# Designing a minibinder for a Deefgea GPW/gp25 family protein

Target sequence: MDVTEIQSSEWSMALGQFDRVVEAFADVDQCLRIIIRTPKGSDPHRPLFGCDIWQHLDKPINQVRPLVIRELIDALSMWEPRIMLLRIEVEAADLHWLNFKIVWQPAAGGEPRQTEVFYRE

Starting binder: NDLSLSSRFSAEYEPDELEFLYEVLERYKFLLKELKEEFKRFLKMIKESGSDDSKRNKRIEREYKERIKILKANIKQLEEKIKKMEEQQ

In silico complex, binder last:
């Protein structure tokens, strides 16, 4: 098991420059997953980095969906400026899991792409 | 007339798509305003502190400027996309 590859992706995100990663679209999927799965305050050097969707998960999915979508828009637009968001779908994937389907296009131009993020509370 | 749930997701115009983009644009503009205000507060703080840690402060200042520049470009591109979609209706 090569744990270094996982840590390298997170370090690239933490140390990365938003503008430099535009040319490396292969990493965008991983960056989106990290932003979405990282609670704000988890990185003491960047206390605002991440996403606080966990605060909304005590509600039924239909009541929480608009709040989660807005939280995702804010977090992704703040921390992943290389993309332009086109659509976000939030679905209950299982009793304790959410599935986010993020449809985006490169800000520099290109075809729409989709990233799926499974999120467990 | 048996209007099913599928008729509410008609493809003739997908209000969710354009309405979603309007919301994204609103949030981008809000974030730009917040980022500019945060940048102003940072500049005031380093001026009032008299801090001589200019290398770190210059790096942070450069990062603020770059983030603002990129967000402005994204807003402009999104506005152009929205305009084209509105003209196609």
């Amino acid at each position: 098991m090569d744990v270094t590859e996982i840590q390298s992706s997170e370090w690239s995100m933490a140390l990365g420059q938003f503008d430099r990663v535009v040319e490396a679209f292969a990493d965008v999927d991983q960056c989106l997953r990290i932003i979405i799965r990282t609670p704000k305050g988890s990185d003491p050097h960047r206390p605002l980095f991440g996403c606080d969707i966990w605060q909304h998960l005590d509600k039924p999915i239909n009541q929480v969906r608009p709040l989660v979508i807005r939280e995702l828009i804010d977090a992704l637009s703040m921390w992943e400026p290389r993309i332009m968001l086109l659509r976000i779908e939030v679905e209950a994937a299982d009793l304790h899991w959410l599935n986010f389907k993020i449809v985006w296009q490169p800000a520099a131009g290109g075809e729409p792409r989709q990233t799926e993020v499974f999120y467990r509370e | 007339n048996d209007l099913s749930l599928s008729s509410r997701f008609s493809a003739e115009y997908e209000p969710d798509e354009l309405e979603f983009l309007y919301e994204v644009l609103e949030r981008y503009k809000f974030l730009l305003k917040e980022l500019k205000e945060e940048f102003k507060r940072f500049l005031k703080m380093i001026k009032e502190s008299g801090s001589d840690d200019s290398k770190r402060n210059k790096r942070i200042e450069r990062e603020y400027k770059e983030r603002i520049k990129i967000l402005k470009a994204n807003i402009k591109q999104l506005e152009e996309k929205i305009k084209k979609m509105e003209e196609q209706q």

All structures and outcomes here are model predictions, not experimental results.

## The binder's second helix

Trial 1. Binder R27 forms a salt bridge with target D74 and lies against I73 and the like-charged R70. Binder L31 rests on target S77. Does R27P/L31H help, hurt or leave unchanged the incumbent, the best design so far?

Prediction: It hurts. H31 gains hydrogen bonds to target S77 and the D74 backbone, but P27 keeps only I73. The lost salt bridge and a proline within a helix probably outweigh the gain.

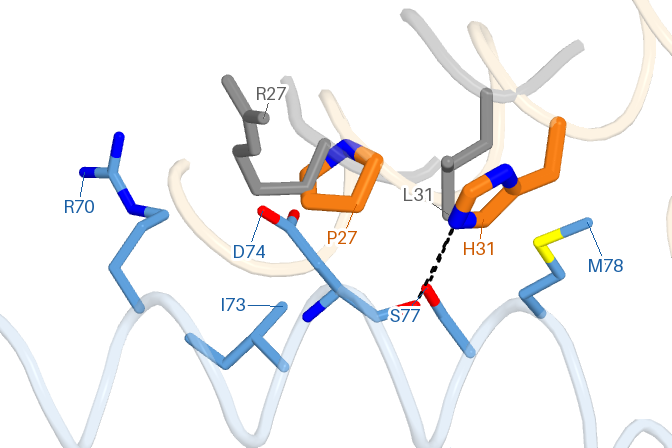
R27P/L31H beside target R70, I73, D74, S77 and M78, with old side chains gray, new ones orange and target residues blue. In every panel, a dashed line is a polar contact in that particular model; the discussion ignores those that don't recur across predictions.

Trial 2. Binder L21 sits on target L86, and binder R27 pairs with target D74. Is L21M/R27N worth pursuing?

Prediction: No, expected binding is far worse, and no reliable complex emerges. Short, neutral asparagine cannot replace the salt bridge, though methionine may share the blame.

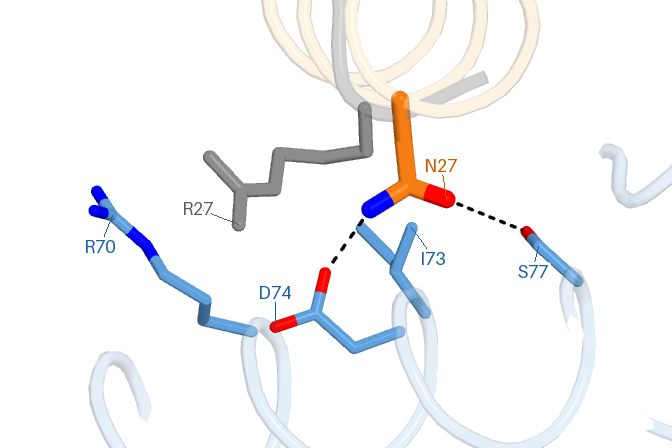
R27N near target R70, I73, D74 and S77.

Trial 3. Binder D16 grazes target R87, while binder V24 nestles against target I73 and L85. Is D16G/V24K likely to gain or lose affinity?

Prediction: Likely to lose a great deal. The binder cannot be placed with confidence. Lysine brings a charge to a hydrophobic patch and glycine tends to loosen helices, so either could be responsible.

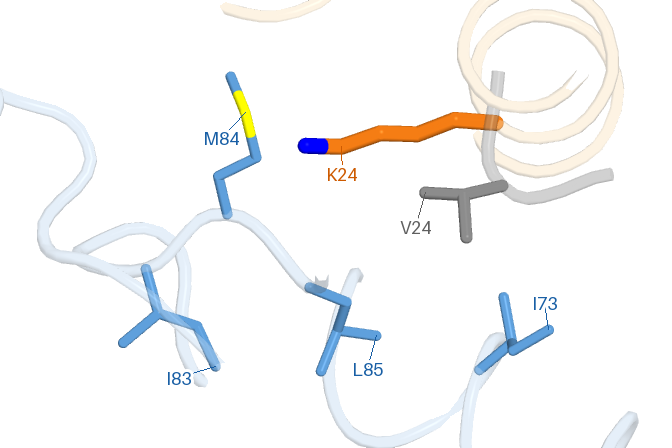
V24K near target I73, I83, M84 and L85.

Trial 4. Binder E38 has no lasting contact with the target. Does E38M make the binder stickier?

Prediction: Yes, it is modelled as stickier and becomes the incumbent. The binder shifts and M38 reaches target L48. A flexible, nonpolar side chain probably suits this edge of the interface better than a carboxylate.

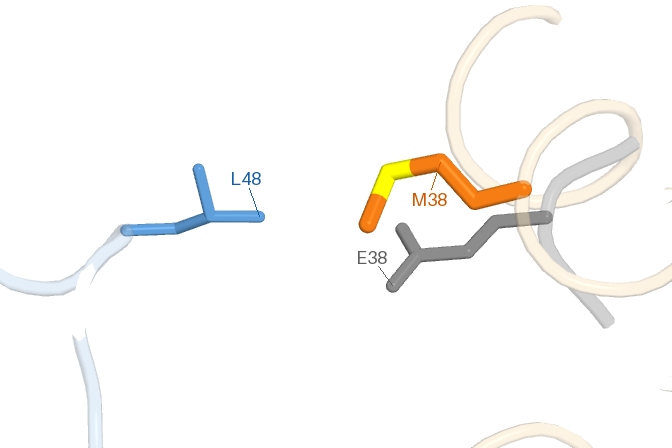
E38M beside target L48.

## The second and third helices together

Trial 5. On the binder's third helix, I70 leans on P81 in a target loop, and K81 lies across M84 and L86 of a target strand. Would ordering I70L/K81L give me a better binder?

Prediction: No, an equivalent one, so the incumbent stays. L70 keeps target P81, while L81 only brushes the strand. As the binder moves, its Y28 gains a hydrogen bond to the target L85 backbone and its N74 loses one to the P81 backbone. Gains and losses may cancel.

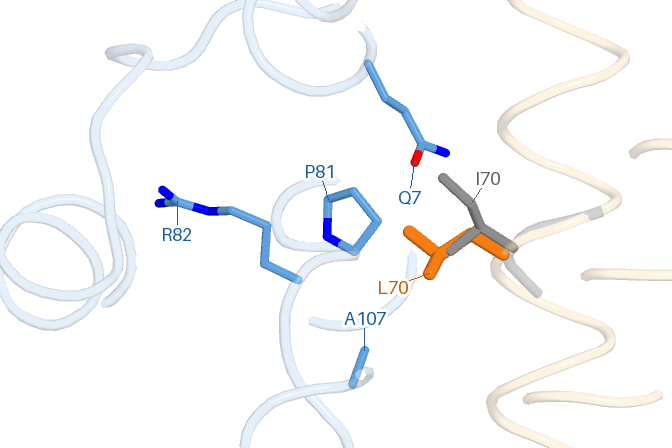
I70L near target P81, R82 and A107, with the old binder laid onto the new pose.

Trial 6. Binder E23 forms a salt bridge with target R70 and touches I73, and binder K81 covers target M84 and L86. How does E23K/K81F rate?

Prediction: It hurts badly. F81 keeps both strand contacts and K23 still touches target I73, but the salt bridge is gone and the binder shifts. Lysine facing arginine is a likely cause, though phenylalanine is not cleared.

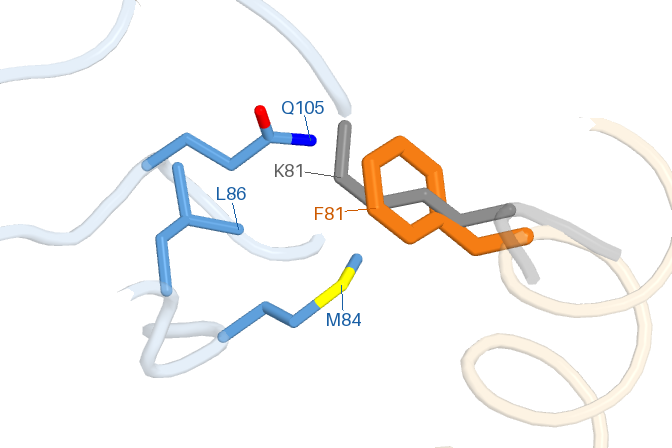
K81F beside target M84, L86 and Q105.

Trial 7. Binder L21 contacts target L86, and binder E23 pairs with target R70. Is L21N/E23K worth pursuing?

Prediction: No, computed binding is far worse, with no dependable placement on the target. The pair plausibly spoils both a hydrophobic contact and a charge pair.

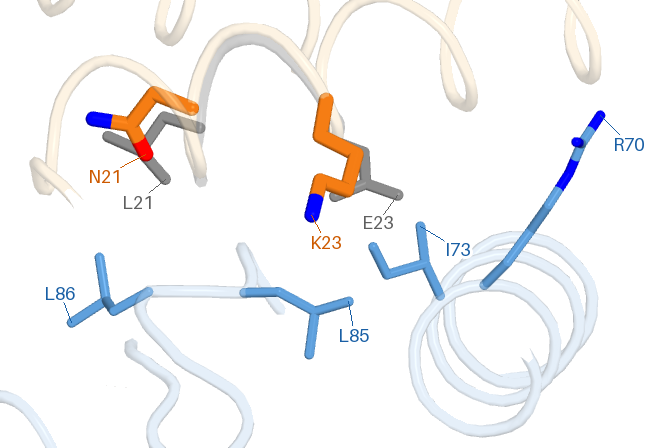
L21N/E23K near target R70, I73, L85 and L86.

Trial 8. Binder F20 sits between the target's helix, at I73, and its strand, from L85 to I88. Should F20L gain or lose affinity?

Prediction: It should lose heavily, and the model finds no convincing complex. Leucine is hydrophobic too, so the size and flat shape of the phenyl ring probably matter in filling this groove.

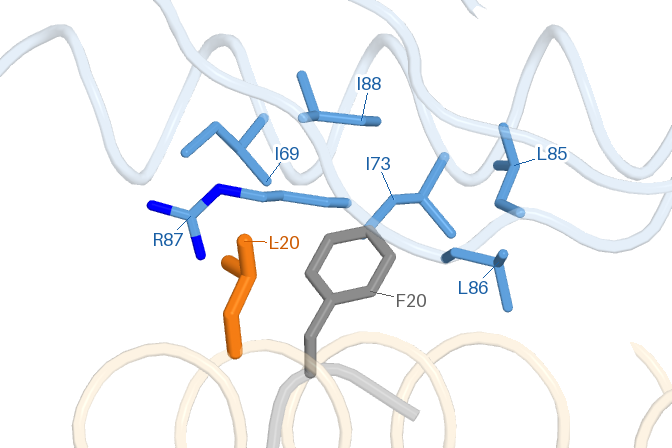
F20L among target I69, I73 and L85 to I88.

Trial 9. Binder Y28 rests on target S77. Binder R67 hydrogen-bonds to the backbone of target S77 and M78 and lies against M78 and P81. Does Y28S/R67F make the binder stickier?

Prediction: No, far less sticky. In the shifted complex, S28 hardly reaches target S77 and F67 keeps only M78. Serine probably leaves a gap, and phenylalanine cannot donate hydrogen bonds to the end of the target helix. Their shares of the loss are unknown.

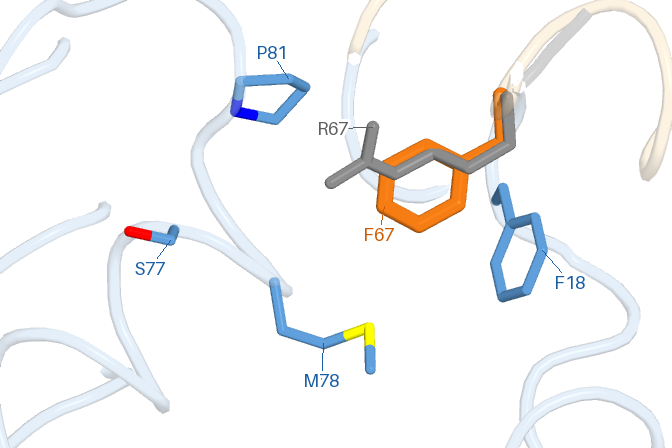
R67F near target F18, S77, M78 and P81, with the old binder laid onto the new pose.

## Flanks and middle of the contact face

Trial 10. Binder E17 and L35 only skim target L86 and M78, respectively. Would ordering E17K/L35Y give me a better binder?

Prediction: No, a worse one. Y35 finds target L15, but K17 lands near target R87, and the binder's movement takes its L31 off target M78. Charge repulsion or the bulk of tyrosine could explain the decline.

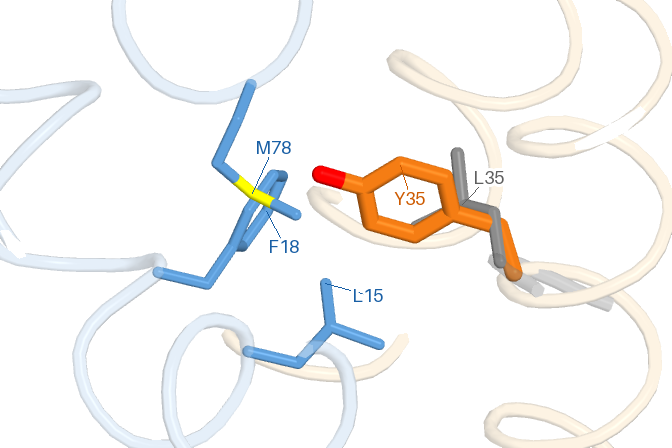
L35Y near target L15, F18 and M78, with the old binder laid onto the new pose.

Trial 11. Binder F20 fills the target's groove between I73 and I88, and binder R67 bonds to the backbone of target S77 and M78. Does F20H/R67H help, hurt or make no difference?

Prediction: It hurts. H67 retains the bond to target S77, but H20 contacts only R87, and the displaced binder loses the salt bridge from its E23. Histidine's smaller, polar ring seems a poor match for the groove.

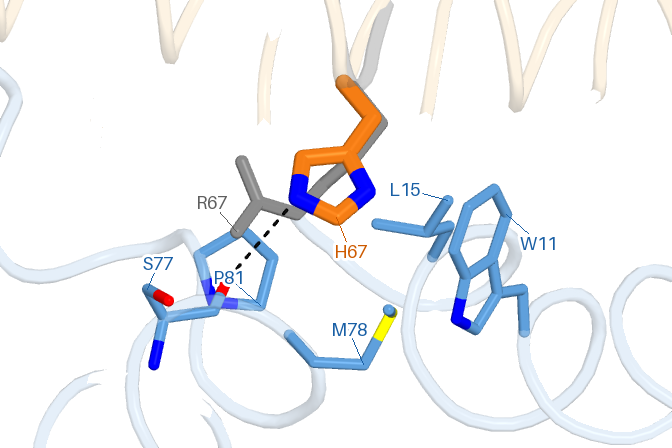
R67H near target S77, M78 and P81, with the old binder laid onto the new pose.

Trial 12. Binder I70 touches target P81, and binder K81 spans target M84 and L86. Is I70V/K81Q worth pursuing?

Prediction: No, modelled binding is far worse. The binder shifts, with V70 still on target P81 and Q81 only glancing off M84, L86 and Q105. L81 also had little hold on the strand, without an overall penalty, so the contacts do not explain a drop this large.

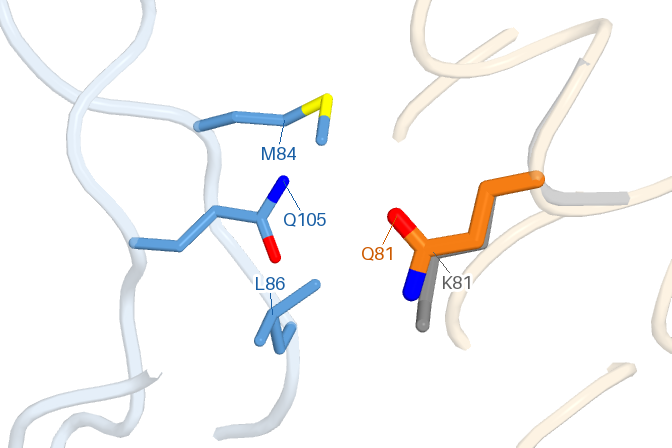
K81Q near target M84, L86 and Q105, with the old binder laid onto the new pose.

Trial 13. Binder E23 pairs with target R70 and lies against I73. Is E23K alone likely to gain or lose affinity?

Prediction: Likely to lose. The binder moves and K23 has no stable partner, which supports a role for the salt bridge. The loss is milder than with K81F or L21N alongside, suggesting that those substitutions added harm.

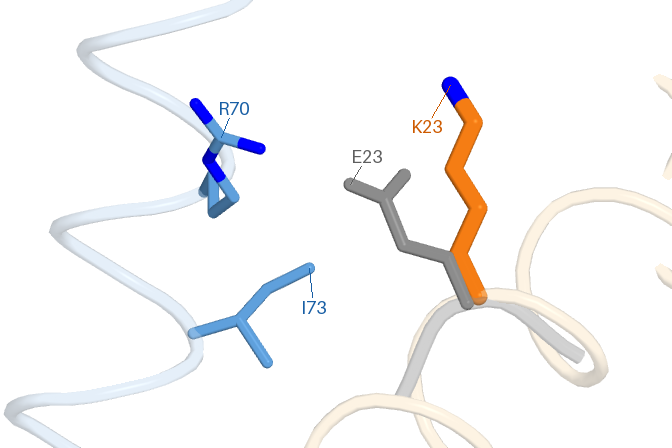
E23K beside target R70 and I73.

## Around the end of the target's helix and its loops

Trial 14. Binder F9, on the first helix, makes no steady contact with the target. Binder L31 lies on target D74, S77 and M78. Does F9D/L31T make the binder stickier?

Prediction: Yes, stickier, and the pair joins the incumbent. D9 stays out of contact, while T31 hydrogen-bonds to target S77 and still touches M78. The binder resettles, with its Y28 meeting target I73 and bonding to the L85 backbone. A small hydroxyl side chain may suit this partly polar spot, but neither substitution is tested alone.

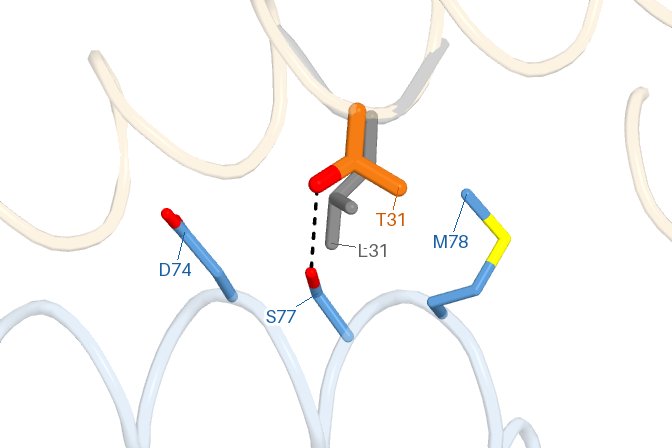
L31T beside target D74, S77 and M78, with the old binder laid onto the new pose.

Trial 15. Binder M45 has no regular target partner, and binder I70 now rests on target F18. Would ordering M45K/I70L give me a better binder?

Prediction: Yes, a better one, which becomes the incumbent. K45 remains free of the target, and L70 sits on target P81. In the new pose, binder N74 bonds to the backbone of target P81 and I83, though contacts with W11 are lost. Closer seating on the loop may help, but I70L brought no net gain alongside K81L, so leucine cannot take sole credit.

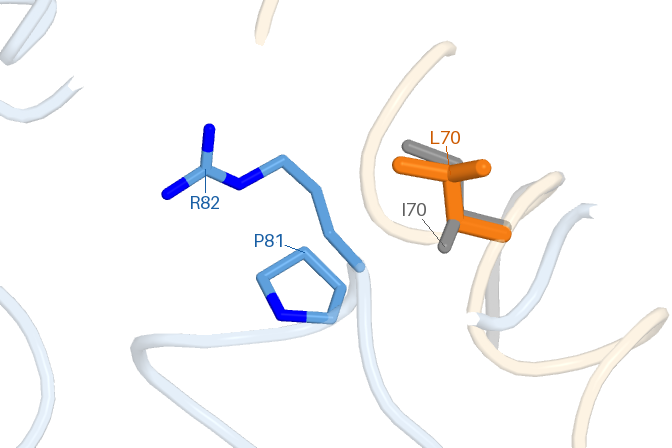
I70L beside target P81 and R82, with the old binder laid onto the new pose.

Trial 16. Binder E66 lacks a stable target contact, and binder Q77 hydrogen-bonds to target Q105 and the A107 backbone. How does E66R/Q77N rate?

Prediction: Neutral, so the incumbent stays. R66 just reaches target R82, and the shorter N77 gives up its hydrogen bonds, only grazing M84 and A107. Those bonds may contribute little.

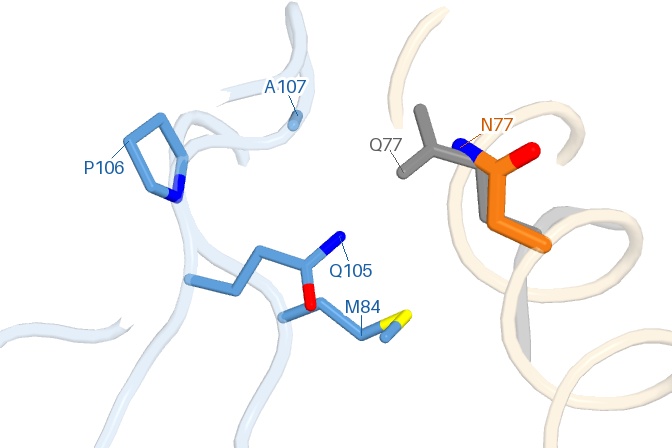
Q77N near target M84, Q105, P106 and A107.

## What this target wants from a binder

The best design carries F9D/L31T/E38M/M45K/I70L and is predicted to bind far better than the starting one.

Final binder: NDLSLSSRDSAEYEPDELEFLYEVLERYKFTLKELKEMFKRFLKKIKESGSDDSKRNKRIEREYKERIKLLKANIKQLEEKIKKMEEQQ

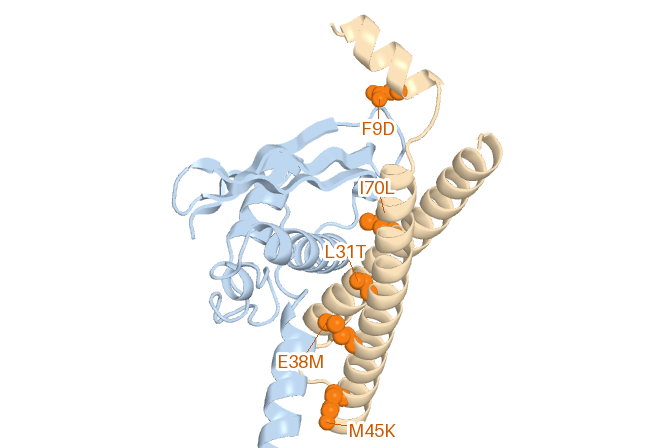
The final complex, with the target pale blue, the binder pale orange and the substituted side chains as orange spheres.

The predictions favor a hydrophobic center: binder F20 in the groove lined by target I69, I73 and L86 to I88, supported by nonpolar L21 and V24 and aromatic Y28. Beside it they favor complementary charges, with binder E23 facing target R70 and binder R27 facing target D74.

Further along, they favor a small hydroxyl group at binder position 31 for target S77, and methionine at 38, which ends up on target M78. On the binder's third helix, the preferred design has R67 and N74 donating hydrogen bonds to the target backbone, L70 on target P81, and L78 and K81 over target M84 and L86.

The clearest changes to avoid, each tested alone, are shrinking binder F20 to leucine and reversing the charge of binder E23. Paired substitutions also argue, less directly, against polar residues at binder positions 20, 21 and 24, lysine near target R87, and giving up binder R27, Y28 or R67.